# Binder mutations against a putative PIN-family toxin from Bacillota

The target is a putative toxin-antitoxin system toxin component, PIN family, from Bacillota.

Target sequence: MRIMIDTNVLISAILFPGSSPTITLQKVIEKHNLVLCSHIIDEVHIVFERKFPEKIKNLERFLSKLSYELVYTPLDIEMNKYPQIRDNGDLPILVSAILADVDIIITGDKDFQSIEIEKPIVLTPREFLNIY

Starting minibinder sequence: NDEDFSDMDLDELIEAFLDLLRIMLDGELSDKLIDKFKKVMKQAYKKLKKQGKKKAAKAAKQLMKFFDDWLKFQDDGDFEDELNNAFMKFVRAV

Predicted complex (target, then binder):
Amino acid sequence: MRIMIDTNVLISAILFPGSSPTITLQKVIEKHNLVLCSHIIDEVHIVFERKFPEKIKNLERFLSKLSYELVYTPLDIEMNKYPQIRDNGDLPILVSAILADVDIIITGDKDFQSIEIEKPIVLTPREFLNIY
Amino acid sequence: NDEDFSDMDLDELIEAFLDLLRIMLDGELSDKLIDKFKKVMKQAYKKLKKQGKKKAAKAAKQLMKFFDDWLKFQDDGDFEDELNNAFMKFVRAV
């Protein structure tokens, strides 16, 4: 399956070895196909540059070894074409997953899970590990 | 013996959070580590309120809430996912 992992889960997988996000990322890479959108990549860099600048070399090494399909987030998003979400900051990730025909989004954000759509399926890291 | 985090800036407090949370998520949970985590959170919240950073202060309170829930319900992996998400929301809001 083609599986998108959101920004916060990806960063947690880098910061917390042995955690649910890390185990989830490993399973996606080994048993499925990881998809990341350009918005996620940009957000990960912003967080590390602003909050963990001493870890930037580790981030670049991690990303260079990470096996993923890159998809490009649209610059202009027509918000009324897509399901309404509480945090418009999550809309670029949702839109990228829909346009790329991604099967699953993995996120820890309950607001993201409240969206009523058939595809992509929205799961937490623990829910994904329990199902798949 | 008195670990005073008042001299730490927000970036240093975030690093202290990261270190403590990493240890506790790896399974090393003690009253001492829990107390340290709560003290670091309290200091971060205090600094954020003094700086007028209302969104970040709210995120800090949410992180404290999910940390307490995680301690209470450790056998439920949903609380770990919520704690990780709350930590990231706090870091990004600061």
């Amino acid at each position: 399956m083609r599986i998108m992992i959101d920004t916060n889960v990806l960063i947690s997988a880098i910061l917390f070895p042995g955690s649910s996000p890390t185990i989830t990322l490993q399973k996606v890479i080994e048993k499925h196909n990881l998809v990341l959108c350009s918005h996620i990549i940009d957000e990960v860099h912003i967080v590390f540059e602003r909050k963990f600048p001493e870890k930037i070399k580790n981030l670049e090494r991690f990303l260079s070894k990470l096996s993923y399909e890159l998809v490009y987030t649209p610059l202009d998003i027509e918000m009324n074409k897509y399901p309404q979400i509480r945090d418009n900051g999550d809309l670029p990730i949702l839109v990228s997953a829909i346009l790329a025909d991604v099967d699953i989004i993995i996120t820890g954000d309950k607001d993201f899970q409240s969206i009523e759509i058939e595809k992509p399926i929205v799961l937490t890291p623990r829910e994904f590990l329990n199902i798949y | 013996n008195d670990e005073d985090f008042s001299d730490m800036d927000l970036d240093e407090l975030i690093e202290a959070f990261l270190d403590l949370l990493r240890i506790m998520l790896d399974g090393e949970l003690s009253d001492k580590l829990i107390d340290k985590f709560k003290k670091v959170m309290k200091q971060a919240y205090k600094k954020l309120k003094k700086q007028g950073k209302k969104k970040a202060a709210k995120a800090a309170k949410q992180l404290m809430k999910f940390f307490d829930d995680w301690l209470k319900f450790q056998d439920d992996g949903d609380f770990e996912d919520e704690l990780n998400n709350a930590f990231m929301k706090f870091v990004r809001a600061v």

All structures and binding effects described here were computed, and none was measured in an experiment.

## 1. Mutant E15R

Binder E15, in helix 1, formed a salt bridge with target K55 but lay near the like-charged E54. E15R produced tighter predicted binding and became the running best. The arginine paired with target E54 and hydrogen-bonded to the K51 backbone. That backbone bond and relief from charge repulsion probably helped.

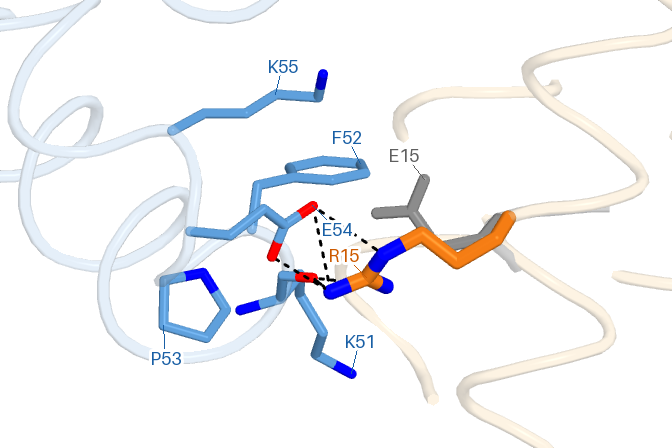
E15R beside target K51, F52, E54 and K55, with the old side chain gray, the new one orange and target residues blue. Only one of the repeated predictions is pictured each time, with dashes for its possible hydrogen bonds; the discussion ignores those that don't recur across predictions.

## 2. Mutant D26N

Binder D26, in helix 1, only grazed target P17. The predicted outcome of D26N was no real change in binding, and it was not kept. Asparagine made the same marginal contact, suggesting that the charge mattered little here.

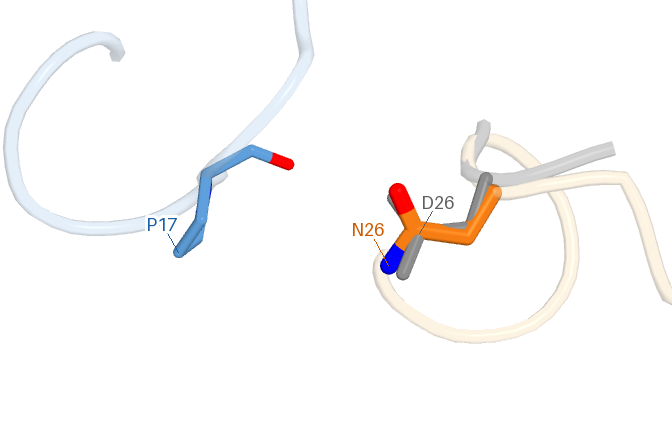
D26N beside target P17.

## 3. Mutant K39D+Y45L

Binder K39 and Y45, in helix 2, had no lasting contact with the target. Judged against the running best, the variant's modelled hold was firmer, and both mutations were carried forward. Neither new residue engaged the target, so contacts did not explain the gain.

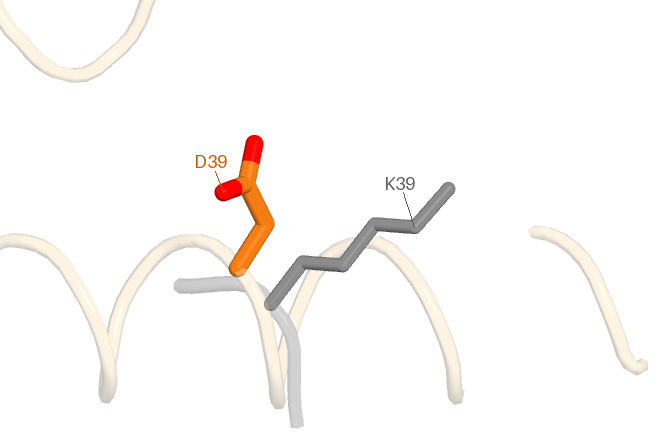
K39D, with no target residue near enough to show.

## 4. Mutant N84I

Binder N84, in helix 4, brushed target S12, F16 and P21. The N84I variant's predicted binding far outperformed the running best, which it replaced. Isoleucine packed against target F16, whose aromatic ring likely suited a hydrocarbon better than a polar amide. Binder D11 also gained a salt bridge to target K51, while binder R15 lost its pairing with target E54 and settled against F52.

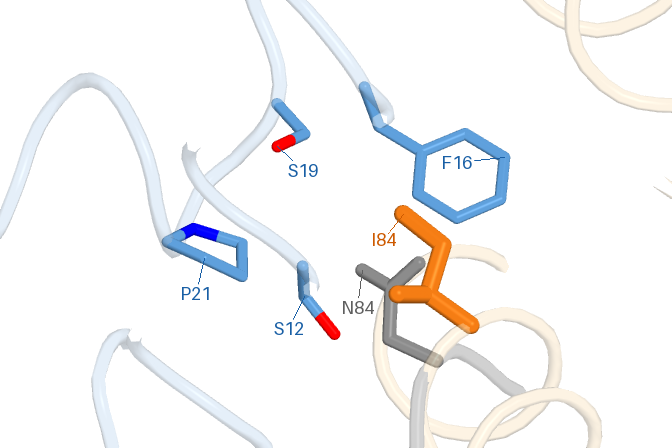
N84I among target S12, F16, S19 and P21.

## 5. Mutant R15D+L18A

In helix 1, binder R15 bonded to the target's K51 backbone and rested on F52, while binder L18 lay against target L15, F16 and F52. R15D+L18A left the predicted hold looser and was discarded. Aspartate paired with target K55 in place of arginine's contacts, and alanine reached only F52. Either the lost backbone bond or the reduced hydrophobic cover could have been responsible.

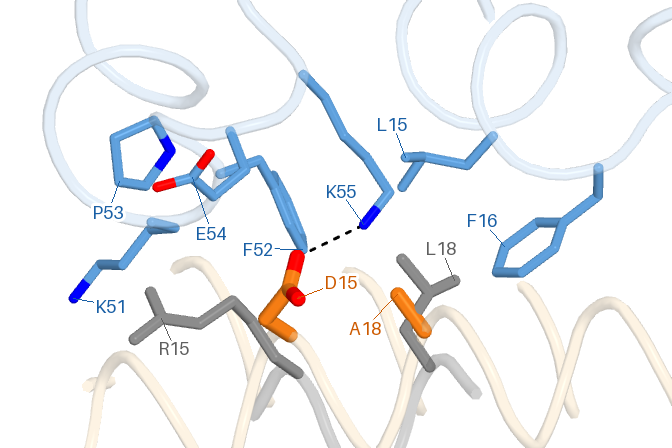
R15D+L18A near target L15, F16, K51, F52 and K55.

## 6. Mutant L18T+L25I

Binder L18 covered target L15, F16 and F52, and binder L25, further along helix 1, touched F16. For this binder, L18T+L25I hindered predicted binding and was dropped. Both positions kept their partners, and isoleucine added target S19, but binder D11, I14 and R15 lost contacts with target K51. The smaller, polar threonine may have fitted the hydrophobic patch poorly, though it was not tested alone.

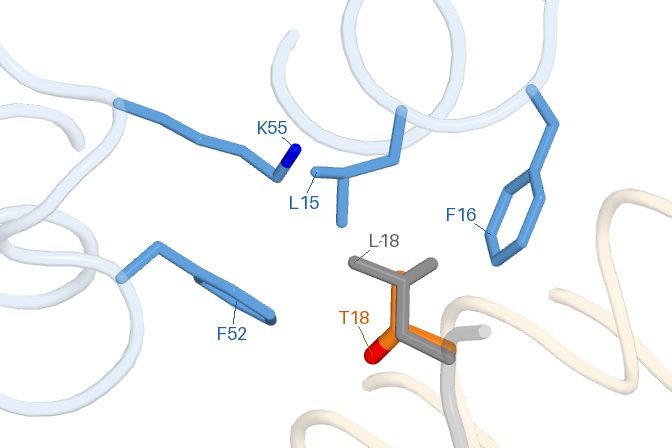
L18T beside target L15, F16, F52 and K55.

## 7. Mutant D31K

Binder D31, in helix 2, made no persistent target contact. D31K produced much weaker predicted binding and was rejected. The lysine made none either, yet binder D11 lost its link to target K51, and binder G77 and D78 lost theirs to target R126. The charge reversal may have acted indirectly, but local contacts offered no explanation.

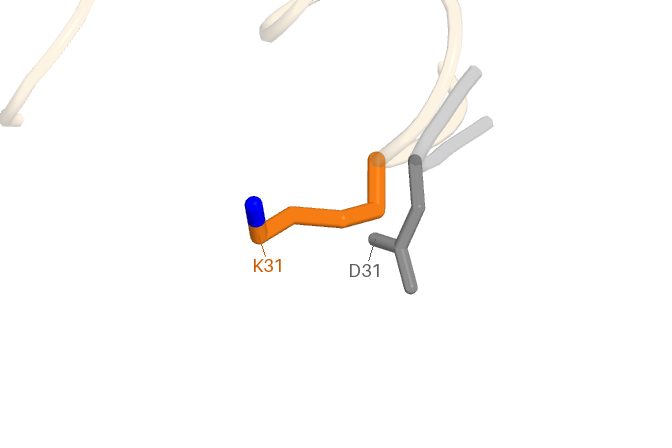
D31K, with the old binder overlaid on the new pose and no target residue close enough to show.

## 8. Mutant R22A+K89N

Binder R22, in helix 1, hydrogen-bonded to the target's L15 backbone and lay on F16, while binder K89, in helix 4, skimmed target D109. The outcome of R22A+K89N was a predicted loss of binding, so neither was kept. Alanine still touched F16 but could not make the backbone bond, a plausible cost that asparagine's new bond to target N8 apparently did not offset.

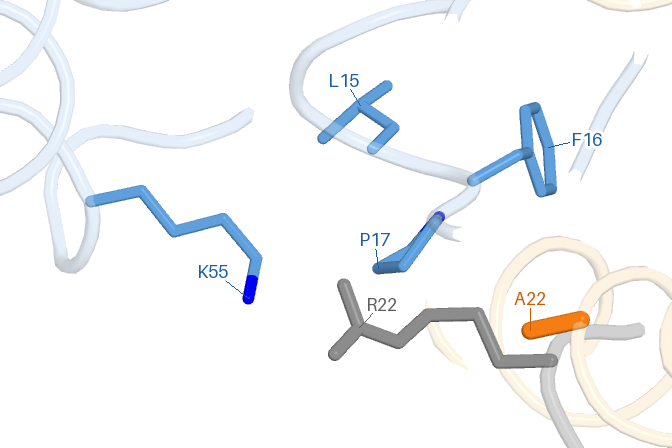
R22A near target L15, F16, P17 and K55.

## 9. Mutant I84E

Binder I84 rested against target F16. Judged against the running best, the I84E variant's modelled hold was far looser, and isoleucine stayed. Glutamate touched target F16 and P21, while several helix 1 contacts with target K51 disappeared. Placing a carboxylate against nonpolar rings probably cost it water without supplying a charged partner.

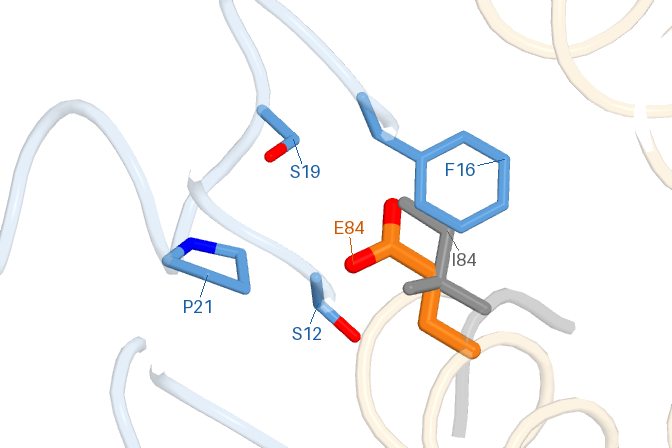
I84E among target S12, F16, S19 and P21.

## 10. Mutant R22Q+F73D

Binder R22 engaged the target's L15 backbone and F16, whereas binder F73, in a loop, had no regular target contact. The variant's predicted binding outperformed the running best, and both mutations were adopted. Glutamine preserved arginine's contacts, suggesting that they needed no positive charge. D73 stayed off the interface, and binder D81 regained a hydrogen bond to target S20. The gain could not be assigned to either mutation.

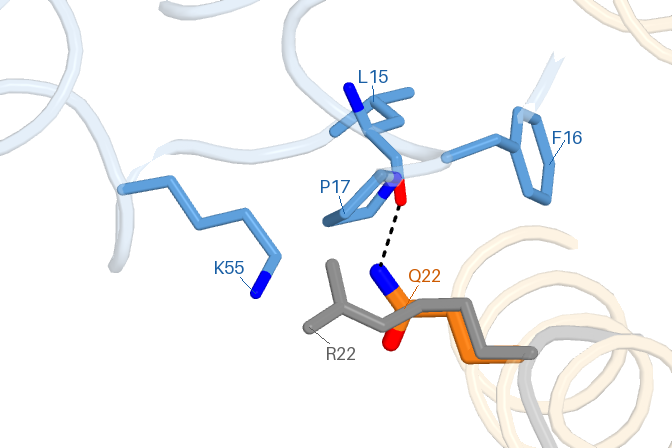
R22Q near target L15, F16, P17 and K55.

## 11. Mutant G77E+I84A

In helix 4, the backbone of binder G77 hydrogen-bonded to target R126, and binder I84 lay on target F16. G77E+I84A left the predicted hold much looser and was set aside. E77 leaned on R126 without the backbone bond, and A84 merely grazed target S12. Lost packing on F16 was a likely cause, although G77E may have contributed.

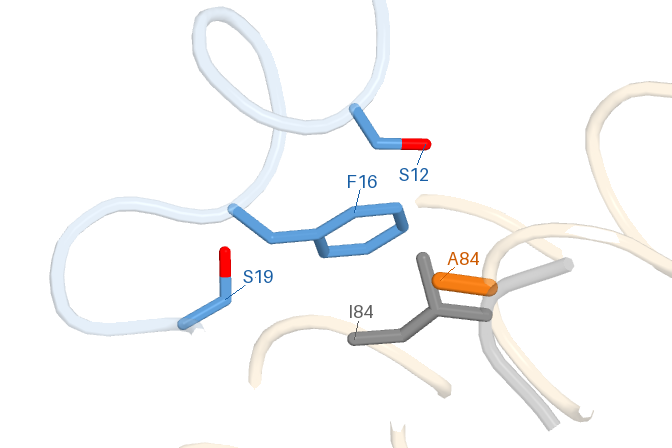
I84A beside target S12, F16 and S19.

## 12. Mutant R15Q

Binder R15 contacted the target's K51 backbone and F52 ring. For this binder, R15Q hindered predicted binding and was not retained. Glutamine only brushed target F52 and K55, and binder D11 and I14 lost hold of target K51. Position 15 seemed to help seat this part of helix 1.

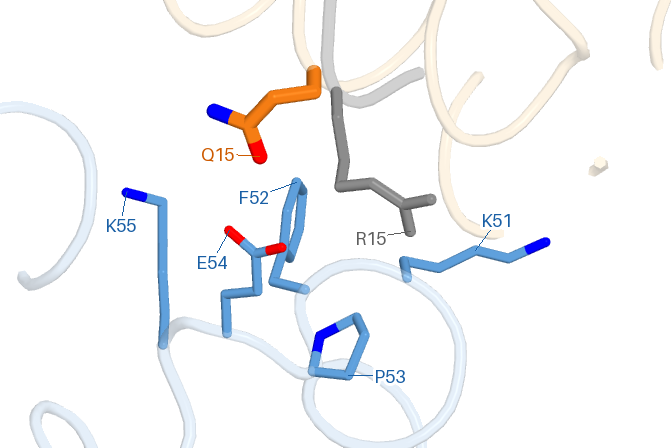
R15Q beside target K51, F52, E54 and K55.

## 13. Mutant R92H

Binder R92, in helix 4, hydrogen-bonded to target N8, formed a salt bridge with E43 and packed against V47. R92H produced weaker predicted binding, so arginine stayed. Histidine kept only the N8 bond, probably because it was too short and too seldom charged to serve the other partners.

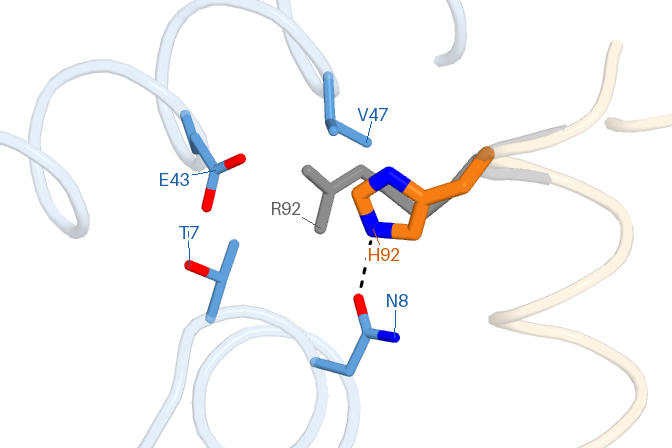
R92H among target T7, N8, E43 and V47.

## 14. Mutant L21R

Binder L21, in helix 1, sat against target F16. The outcome of L21R was a large predicted loss of binding, and it was rejected. Arginine still touched F16 and added a bond to the target's P17 backbone, but binder D11 and R15 lost their links to target K51. A long, charged side chain in this hydrophobic cluster may have shifted the helix.

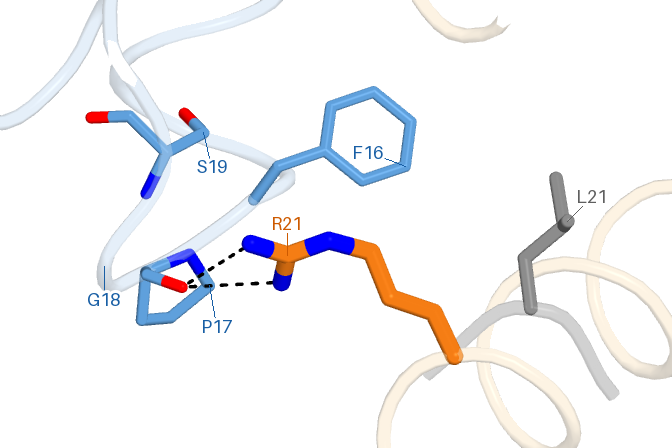
L21R near target F16, P17, G18 and S19, with the old binder overlaid on the new pose.

## 15. Mutant L18M

Binder L18 nestled against target L15, F16 and F52. Judged against the running best, the L18M variant's modelled hold was looser, and leucine stayed. Methionine reached the same residues, but binder D11 and I14 lost contact with target K51, as did binder R15 with target F52. Leucine's branched shape therefore seemed to matter along with its hydrophobicity.

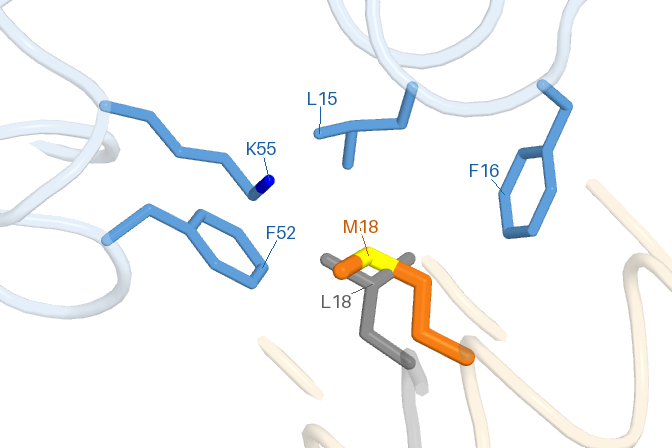
L18M beside target L15, F16, F52 and K55.

## 16. Mutant K89G+V94A

Binder K89 lightly touched target N8 and D109, and the C-terminal binder V94 grazed target K51. The variant's predicted binding roughly paralleled the running best, which stood. G89 made no lasting contact, the A94 backbone bonded to target K51, and binder N85 lost its contacts with target G108. Both original side chains seemed dispensable, though opposing effects could have cancelled.

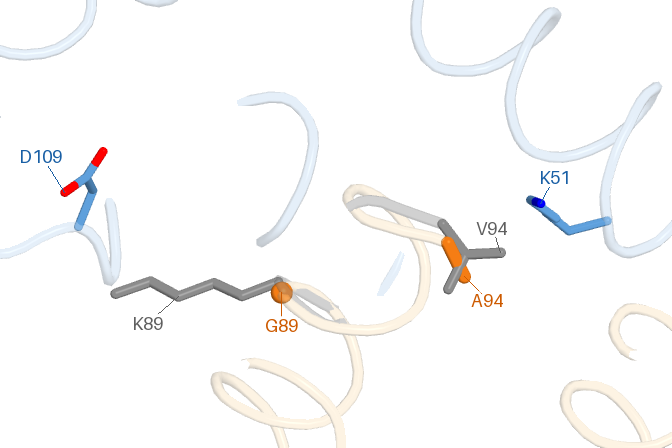
K89G+V94A near target K51 and D109.

## 17. Mutant R15N

Binder R15 donated a hydrogen bond to the target's K51 backbone and lay against F52. R15N left the predicted hold about as it was and was not adopted. Asparagine reproduced both interactions, which glutamine had failed to do. These contacts, more than positive charge, appeared to be what the position needed.

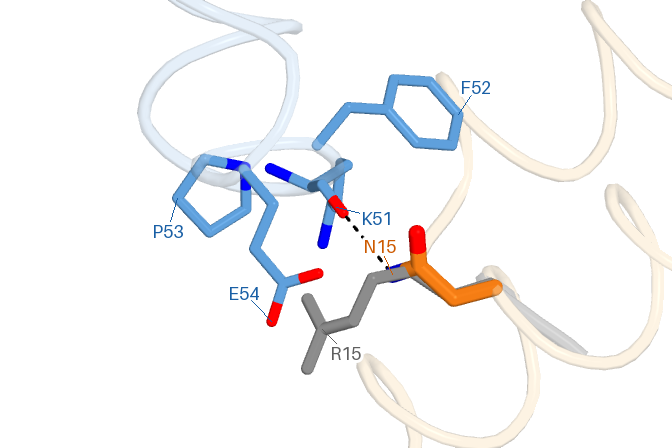
R15N beside target K51, F52, P53 and E54.

## 18. Mutant L83V+F87Y

In helix 4, binder L83 had no sustained target contact and binder F87 packed against target F16. For this binder, L83V+F87Y was roughly binding-neutral in the predictions and was not kept. Valine stayed off the interface, while tyrosine touched target F16 and F52. Retaining an aromatic ring probably preserved the packing.

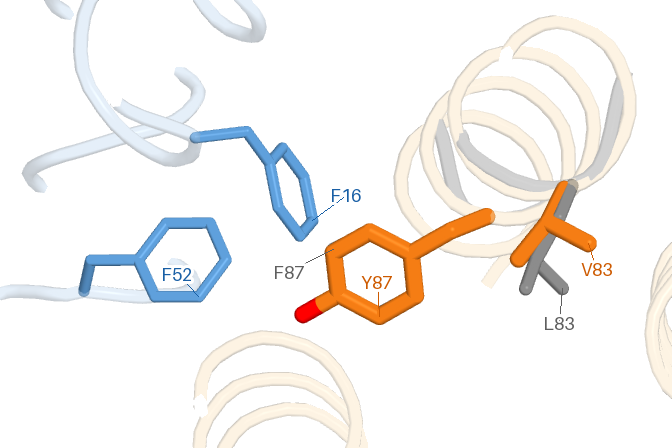
L83V+F87Y near target F16 and F52.

## The best design and what the target favors

The best design was mutant 10, carrying E15R+R22Q+K39D+Y45L+F73D+N84I. Its predicted binding was far better than that of the starting binder, and its interface was modelled with confidence.

Final sequence: NDEDFSDMDLDELIRAFLDLLQIMLDGELSDKLIDKFKDVMKQALKKLKKQGKKKAAKAAKQLMKFFDDWLKDQDDGDFEDELINAFMKFVRAV

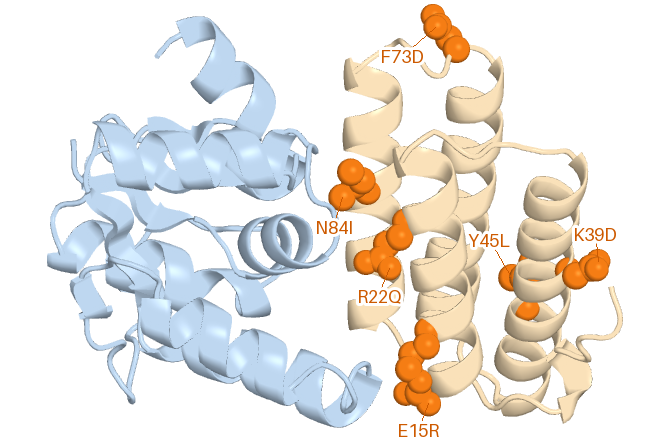
The final complex, with the target pale blue, the binder pale orange and side chains that differ from the start as orange spheres.

The predictions favored hydrophobic cover of target L15, F16 and F52 by binder helices 1 and 4. Isoleucine at binder position 84 gave the largest gain, and leucine was preferred at 18 and 21. Binder I14, L25, V91 and an aromatic residue at 87 completed this surface, with binder M88 against target N8 and I11.

Around that core, the predictions favored polar side chains that reached specific partners: arginine or asparagine at binder position 15 for the target's K51 backbone, glutamine or arginine at 22 for its L15 backbone, and arginine at 92 for its N8, E43 and V47. Binder G77, D78 and D81 held target R126. The salt bridge from binder D11 to target K51 vanished in most of the poorer mutants, although D11 itself was never varied.

The predictions disfavored charge at binder positions 21 and 84, methionine at 18, glutamine at 15, histidine at 92 and lysine at the non-contacting position 31. Shrinking 18 or 84 also fared poorly, though only paired mutations tested this.